# Mutating a minibinder against a Bacillota VRR-NUC domain protein

The target was a VRR-NUC domain protein from Bacillota.

Target sequence: MKSIGYINIYYIYSIGGDTHHYHKKSGKRGISMRESDLEKFTRLYIKLHGGLALKFISPGCAGVPDRLVLMPGGKMCFMELKAPGRKPRPLQVRRIEQLRALGFKVYVVDGKEEIGGIINAL

Starting binder sequence: MELIIKFTLKFEGDRITVFVRLSEGSLSQNYELDLSKEENPAHYSAIMEAESWEDLAERLVDLADEKLQ

The predicted pose of the binder on its target:
């Protein structure tokens, strides 16, 4: 006797639209993108594709990108996640330019639809 | 493009096994998270205290996000 019961729940991120939730019997539910949904999508999507989206912190060095993205084959980029339509602040722009001048790829991302193309291009 | 996360919860006394399937089209990965009230009280409580299916789904996404790093 191993179990009392089972529950199946689906959670769906759709491109170009709202994030949706399902449970076994409820069908599709539409919800607007929440403040943290881009971050969760990014981490889980990259994990599915064999990578890691690590939080990047550099004490004493302001304006570094939010994420260090590591993909199979030794590929990597920096990623700055922004709410839709937002741009990096001036110090972040300076840091991004510095990293790019060193030869690193840095992406400013404000939509889930961008992530697939970015990791494929690494 | 759709990222689909399927959760299957198996309840056995004070233990919860969470089977997580991440998928996009034909690409998929499966994970198994074992929780108990004693060893994982915060995660256990988060699941047991969910007030709706939507709330539970969101709490499970948070759990997966944390545990699959």
């Amino acid at each position: 006797m191993k179990s009392i019961g089972y529950i199946n729940i689906y959670y769906i991120y759709s491109i170009g639209g709202d994030t949706h939730h399902y449970h076994k019997k409820s069908g599709k539910r539409g919800i607007s993108m929440r403040e943290s949904d881009l971050e969760k999508f990014t981490r889980l999507y990259i994990k599915l594709h064999g990578g890691l989206a690590l939080k990047f912190i550099s004490p004493g060095c302001a304006g570094v990108p939010d994420r260090l993205v590591l993909m199979p084959g030794g590929k990597m980029c920096f990623m700055e996640l922004k709410a839709p339509g937002r741009k990096p602040r001036p110090l972040q722009v300076r840091r991004i330019e510095q990293l790019r001048a060193l030869g690193f790829k840095v992406y400013v991302v404000d939509g889930k639809e961008e992530i697939g193309g970015i990791i494929n291009a690494l | 493009m759709e990222l689909i996360i399927k959760f299957t919860l198996k309840f056995e006394g004070d233990r919860i096994t969470v089977f997580v399937r991440l998928s996009e089209g034909s690409l998929s990965q499966n994970y198994e998270l074992d929780l108990s009230k004693e060893e994982n009280p915060a995660h256990y409580s988060a699941i047991m205290e969910a007030e709706s299916w939507e709330d539970l789904a969101e709490r499970l996404v948070d759990l997966a996000d944390e545990k699959l790093q």

All structures and binding effects described here were computational predictions, and none was measured.

## Binder strands 1 and 3 and helix 2

Round 1 introduced L27S+D65E, after which the binder showed a large loss in predicted affinity relative to the starting design. Binder L27, on strand 3, had rested against target L48 and H49. Binder D65, on helix 2, had lain against target K40 and formed a salt bridge with R43. The variant could not be placed reliably, so its contacts were unknown. Serine may have given up hydrophobic cover, or the longer glutamate may have fitted the basic patch poorly. The starting design remained the current lead.

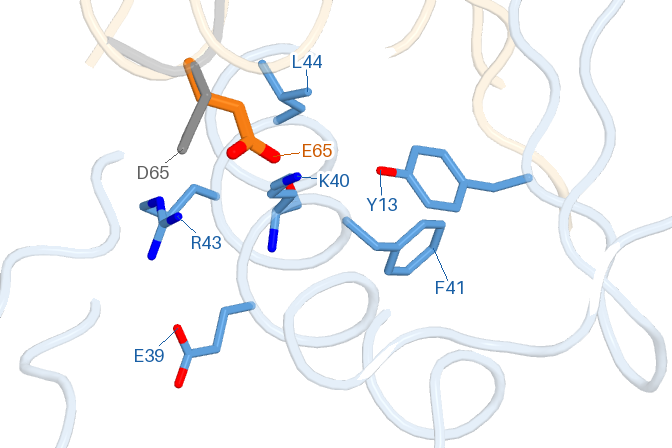
D65E, with the variant overlaid on the earlier pose near target K40, R43 and L44, showing the old side chain in gray, the new one in orange and target residues in blue. In every panel, a dashed line is a polar contact in that particular model; a bond that most other predictions lack is treated as absent in the text.

In round 2 of the computational screen, E12Q was predicted to leave binding about unchanged. Binder E12, at the end of strand 1, had touched target K2. The neutral glutamine touched target I4 instead, and binder L22 gained contact with target L44. The negative charge seemed to matter little at this edge, and the mutation was not kept.

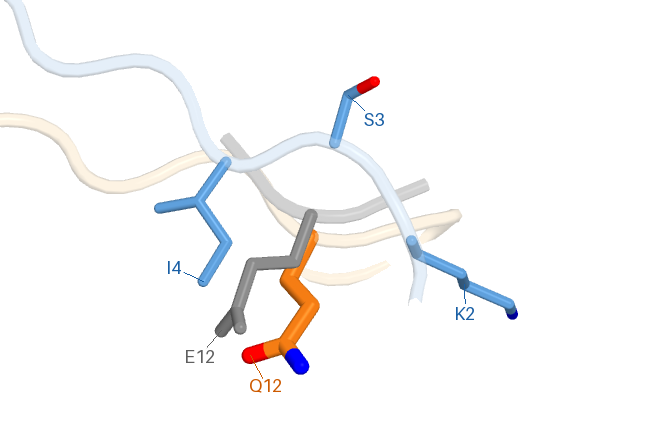
E12Q beside target K2, S3 and I4.

The S36D+W53D variant of round 3 was expected to bind about as well as the current lead. Binder position 36, on strand 3, had no lasting target contact in either form. On helix 2, binder W53 had covered target I7, I9 and H23, whereas the aspartate formed a salt bridge with target K24. That charge pair may have offset the lost ring contacts. Neither mutation was carried forward.

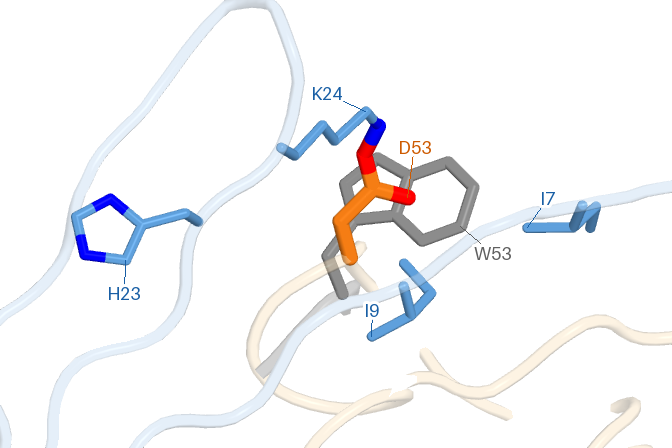
W53D with target I7, I9, H23 and K24.

## Binder strand 1 around target Y13

In round 4, the binder bearing E2K+L3R was predicted to underperform the current lead by a wide margin. Binder E2, in the opening loop, had touched target I12 and hydrogen-bonded to S14. Binder L3 had paired its backbone with target Y13 and nestled its side chain among Y13, F41, L44 and Y45. No dependable complex emerged for the variant. A charged arginine probably suited that hydrophobic pocket badly, although the charge reversal next door could have contributed. Both mutations were dropped.

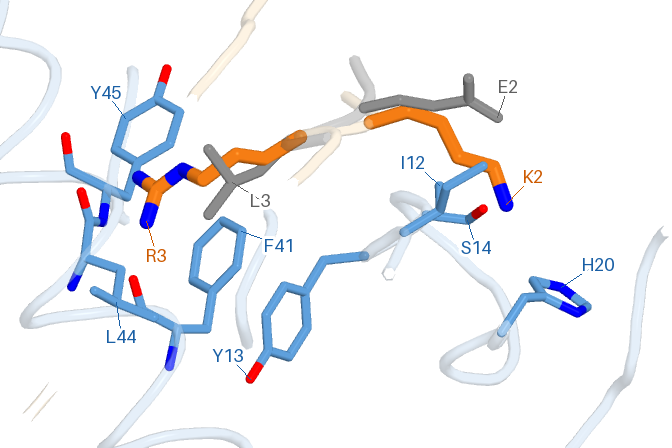
E2K+L3R, with the variant overlaid on the earlier pose near target I12, Y13, S14, F41, L44 and Y45.

Round 5 evaluated I5F+L60M, which helped predicted binding. On strand 1, binder F5 kept the isoleucine's backbone hydrogen bond to target Y11 and its contact with Y13, and also reached L44. Binder position 60, on helix 2, only grazed target I9 before and after. Binder M1 lost its backbone bond to target I15 but gained one to K112, along with contacts to F41 and K112. Binder I4 left target I12, and binder E24 lost its hydrogen bond to target Y45.

The larger ring plausibly filled space between the target's strand and helix, though its effect was not separated from that of L60M. This variant became the current lead.

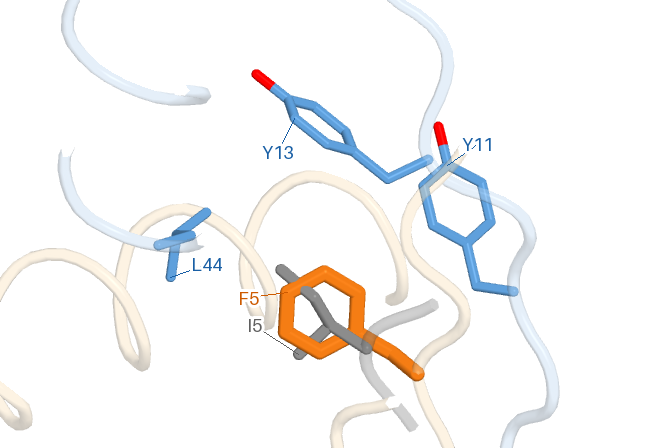
I5F beside target Y11, Y13 and L44.

After L3F+L68E in round 6, modelled affinity fell far below that of the current lead. Binder L3 had occupied the pocket lined by target Y13, F41, L44 and Y45. Binder L68, at the end of helix 2, had leaned on target K47 and hydrogen-bonded to it through the backbone. The variant's placement was too uncertain to yield contacts. Phenylalanine may have crowded the pocket, or glutamate may have replaced useful nonpolar contact with the lysine's stem. The pair was discarded.

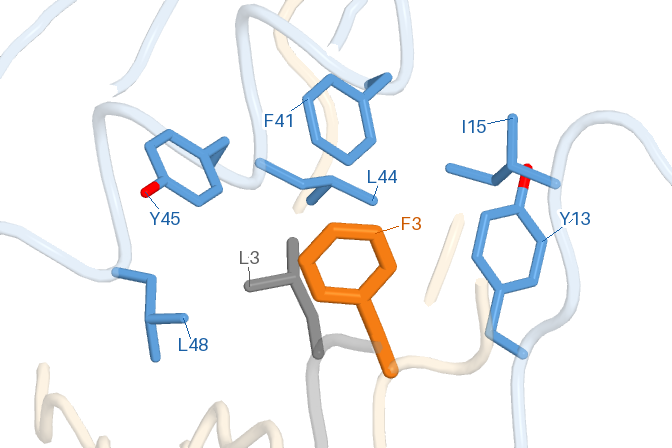
L3F among target Y13, F41, L44 and Y45.

## Binder helix 1 and the surroundings of target L48

In round 7, M48K was predicted to strengthen binding. Neither methionine nor lysine made steady contact with the target from this position on binder helix 1. Elsewhere, binder L56 gained a hydrophobic contact with target I7. The effect may have been indirect, since contacts at the mutated site did not explain it. M48K joined the current lead.

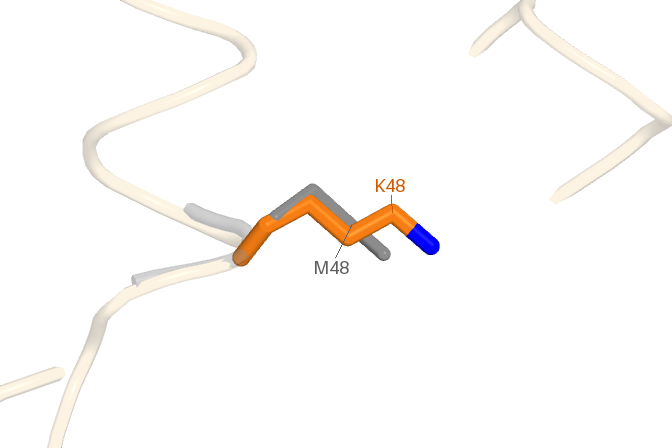
M48K, with no target residue close enough to be drawn.

Round 8 gave the Q29K+Y44F variant, which was expected to bind about as well as the current lead. On strand 3, binder K29 preserved the glutamine's contact with target L48 and added a hydrogen bond to that residue's backbone. Binder position 44, on helix 1, had no lasting contact either way. Binder E24 gained a hydrogen bond to target H49, while binder Y31 lost touch with target K47. Lysine's long stem appeared to substitute adequately for glutamine, but the current lead was retained.

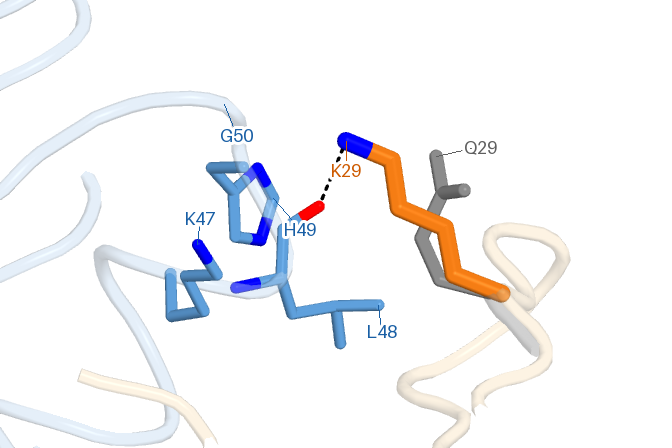
Q29K near target K47, L48, H49 and G50.

In round 9, the binder bearing Q29A greatly underperformed the current lead in the predictions. Binder Q29 had lain against target L48, which the alanine scarcely reached. Together with the tolerated lysine, this single mutation suggested that position 29 needed enough length to cover that leucine. Glutamine stayed.

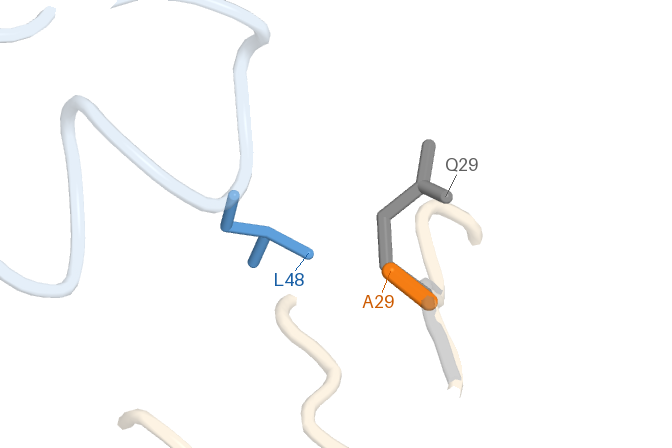
Q29A opposite target L48.

Round 10 evaluated L3F+S28W, which badly hurt predicted binding. Binder L3 had sat in its hydrophobic pocket, and binder S28, on strand 3, had only brushed target L48. The variant had no trustworthy bound arrangement. A second large loss involving L3F strengthened the suspicion that the pocket could not accommodate a ring, although the bulky tryptophan could also have interfered. Neither mutation was kept.

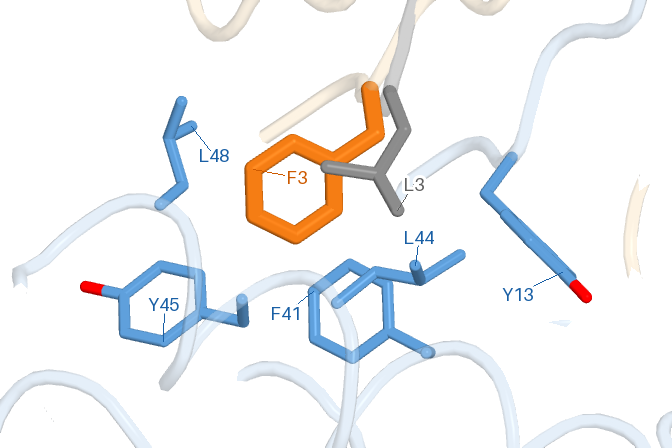
L3F with target Y13, F41, L44, Y45 and L48.

## Binder helix 2 and its neighbours

After L27Q+V61Y in round 11, computed affinity dropped sharply relative to the current lead. Binder L27 had covered target L48 and H49, while binder V61, on helix 2, had fitted against target Y11 and Y13. New contacts could not be assigned with confidence. As in round 1, a polar residue at position 27 accompanied a large loss, but a tyrosine in the space of a valine was also a plausible cause. The current lead stood.

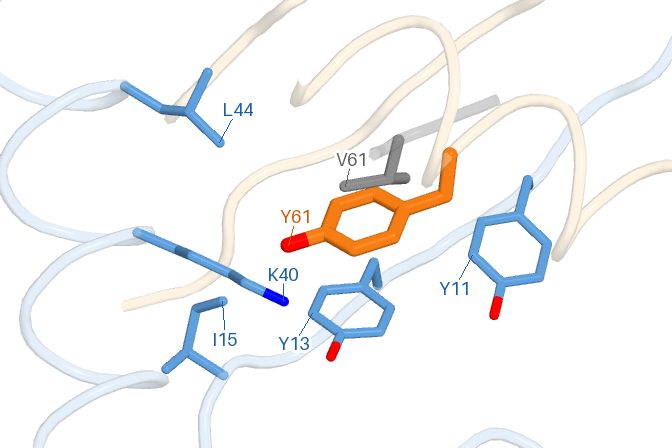
V61Y near target Y11, Y13, K40 and L44.

In round 12, the screen predicted that E58S would weaken binding. Binder E58, on helix 2, had made only glancing contact with target Y11, and the serine made no steady contact. So small a difference did not readily explain the loss. Glutamate may have supported the helix better or offered longer-range attraction to the target's basic residues, and it was retained.

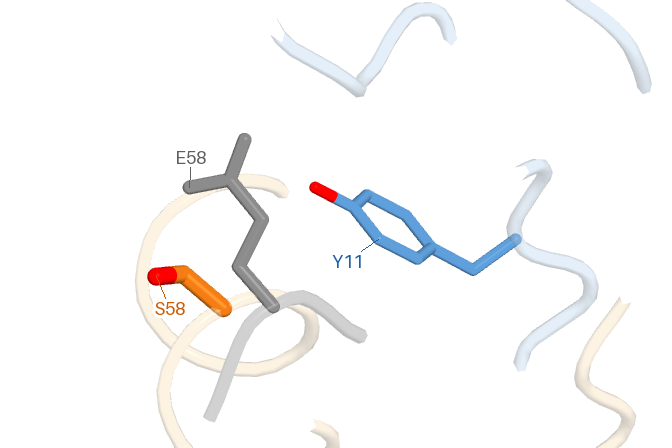
E58S beside target Y11.

The F5M+Q69Y variant of round 13 was expected to bind far less avidly than the current lead. Binder M5 kept the backbone pairing with target Y11 and touched Y11, Y13 and L44. At the binder's tail, Q69 had skimmed target R43, L52 and A53. The tyrosine settled against those residues plus K47 and L54, and hydrogen-bonded to the backbones of R43 and A53. Binder E24 also gained hydrogen bonds to target Y45 and H49.

However, binder M1 lost its hydrogen bond to target K112, and binder I4 and V61 lost contact with target Y10 and Y13, respectively. Those losses, or the exchange of a rigid ring for flexible methionine, may have outweighed the gains, but the contacts gave no clear explanation. The variant was set aside.

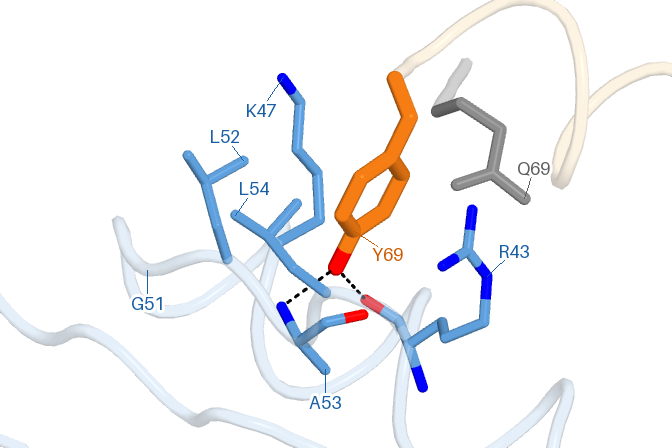
Q69Y among target R43, K47, L52, A53 and L54.

In round 14, the binder bearing L56E+A57S was predicted to perform far worse than the current lead. On helix 2, binder L56 had spanned target I7 and I9, while the glutamate reached only I9. Binder position 57 touched target Y11 in both forms. Contacts from binder I4 to target Y10 and from binder D65 to target L44 also disappeared. A charge against isoleucines was probably costly, and serine may have weakened the helix. Both mutations were dropped.

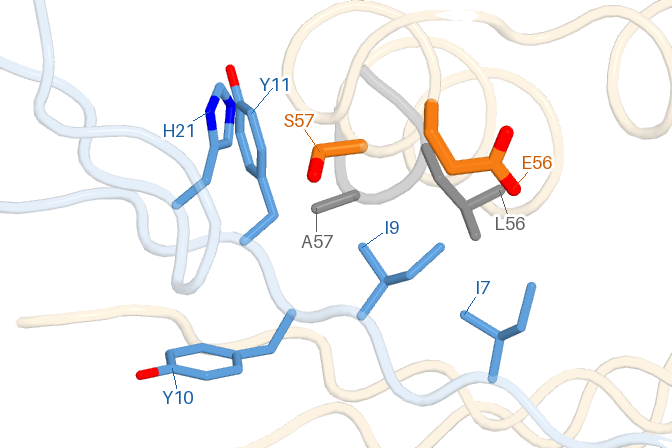
L56E+A57S near target I7, I9, Y10 and Y11.

Round 15 evaluated D34T+W53K, which improved modelled binding. Binder position 34, on strand 3, had no persistent target contact before or after. Binder W53 had rested on target I7, whereas the lysine only grazed N8 and I9. The contacts did not account for the gain, and neither mutation could be credited alone. As in round 3, the tryptophan appeared dispensable. This variant became the current lead.

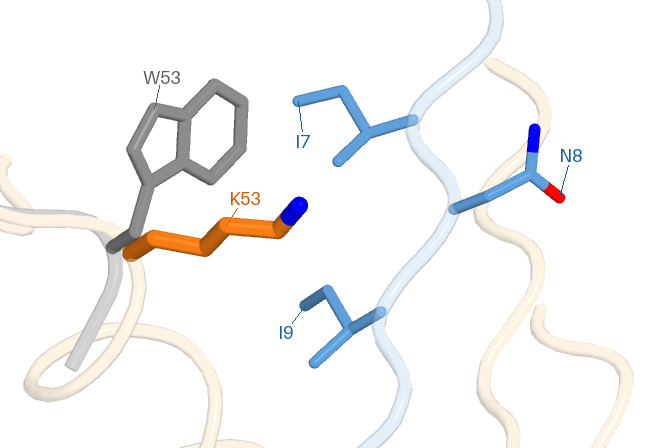
W53K beside target I7, N8 and I9.

## The binder sheet facing target Y45 and L48

After L3V+E24T in round 16, the binder showed a large loss in predicted affinity against the current lead. Binder V3 kept the backbone pairing with target Y13 and contacts with F41, L44 and Y45, but exchanged its packing against Y13 for L48. On strand 2, binder T24 kept the glutamate's contact with target Y45 and added L48. Binder Q29 gained a hydrogen bond to the backbone of target K47, while binder L27 and D65 lost contact with target L48 and L44, respectively. The shorter, branched side chains may have underfilled the pocket and shifted the sheet. Neither was adopted.

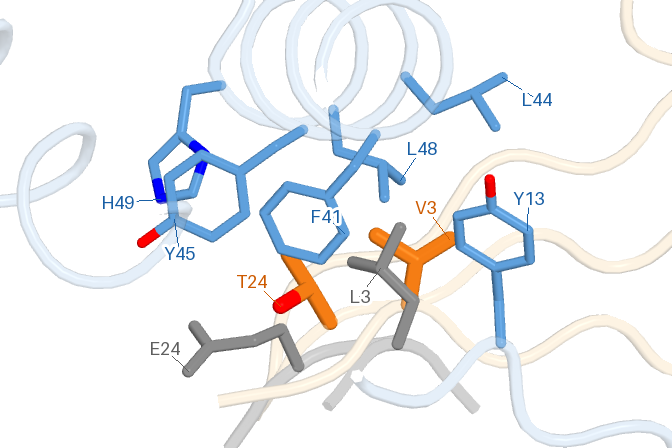
L3V+E24T with target Y13, F41, L44, Y45, L48 and H49.

In round 17, Q29A was tried on the updated lead and was predicted to weaken binding. The alanine again hardly reached target L48, and binder E2 lost contact with target S14. The loss was less severe than in round 9 but supported the same inference about side-chain length. The mutation was not kept.

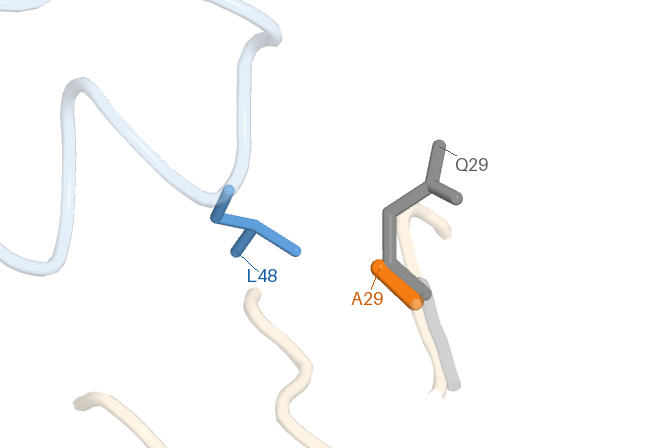
Q29A next to target L48.

## The whole interface

The best design overall came from round 15 and carried I5F+D34T+M48K+W53K+L60M. It was predicted to bind far better than the starting design, with a confidently modelled interface.

Final binder sequence: MELIFKFTLKFEGDRITVFVRLSEGSLSQNYELTLSKEENPAHYSAIKEAESKEDLAERMVDLADEKLQ

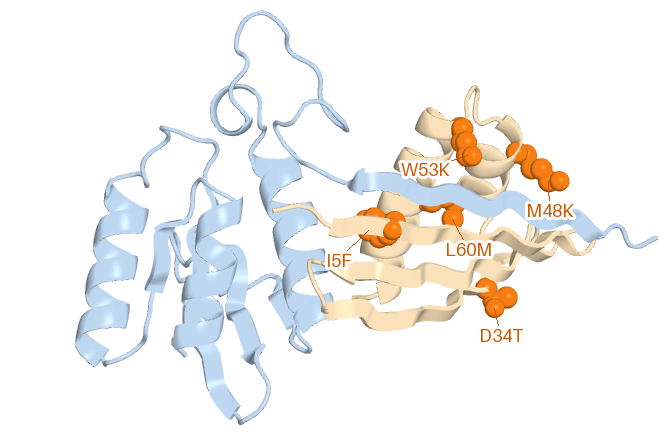
The final complex, with the target in pale blue, the binder in pale orange and side chains that differ from the start as orange spheres.

The predictions favored a binder whose first strand extended the target's sheet, with binder positions 3, 5, 7, 9 and 11 pairing through their backbones with target Y13, Y11, I9, I7 and G5. Along that strand, they favored leucine at position 3 and phenylalanine at position 5, both against target Y13 and L44. Arginine, phenylalanine and valine at position 3 all accompanied large predicted losses, though always alongside another mutation.

Around target L48, the favored binder had a hydrophobic L27 and a long side chain at position 29, either glutamine or lysine. On helix 2, it placed L56 against target I7 and I9, and compact A57 and V61 against target Y11. It also kept E58, with binder D62 and D65 forming salt bridges to target K40 and R43. Lysine was favored at binder position 48 and compatible with a gain at 53, for reasons the contacts left open.

The predictions argued against shortening binder Q29 to alanine or E58 to serine. With less certainty, because the mutations came in pairs, they also argued against resizing L3, putting polar residues at positions 27 or 56, adding bulk at 61, and giving up F5 while adding contacts at the tail.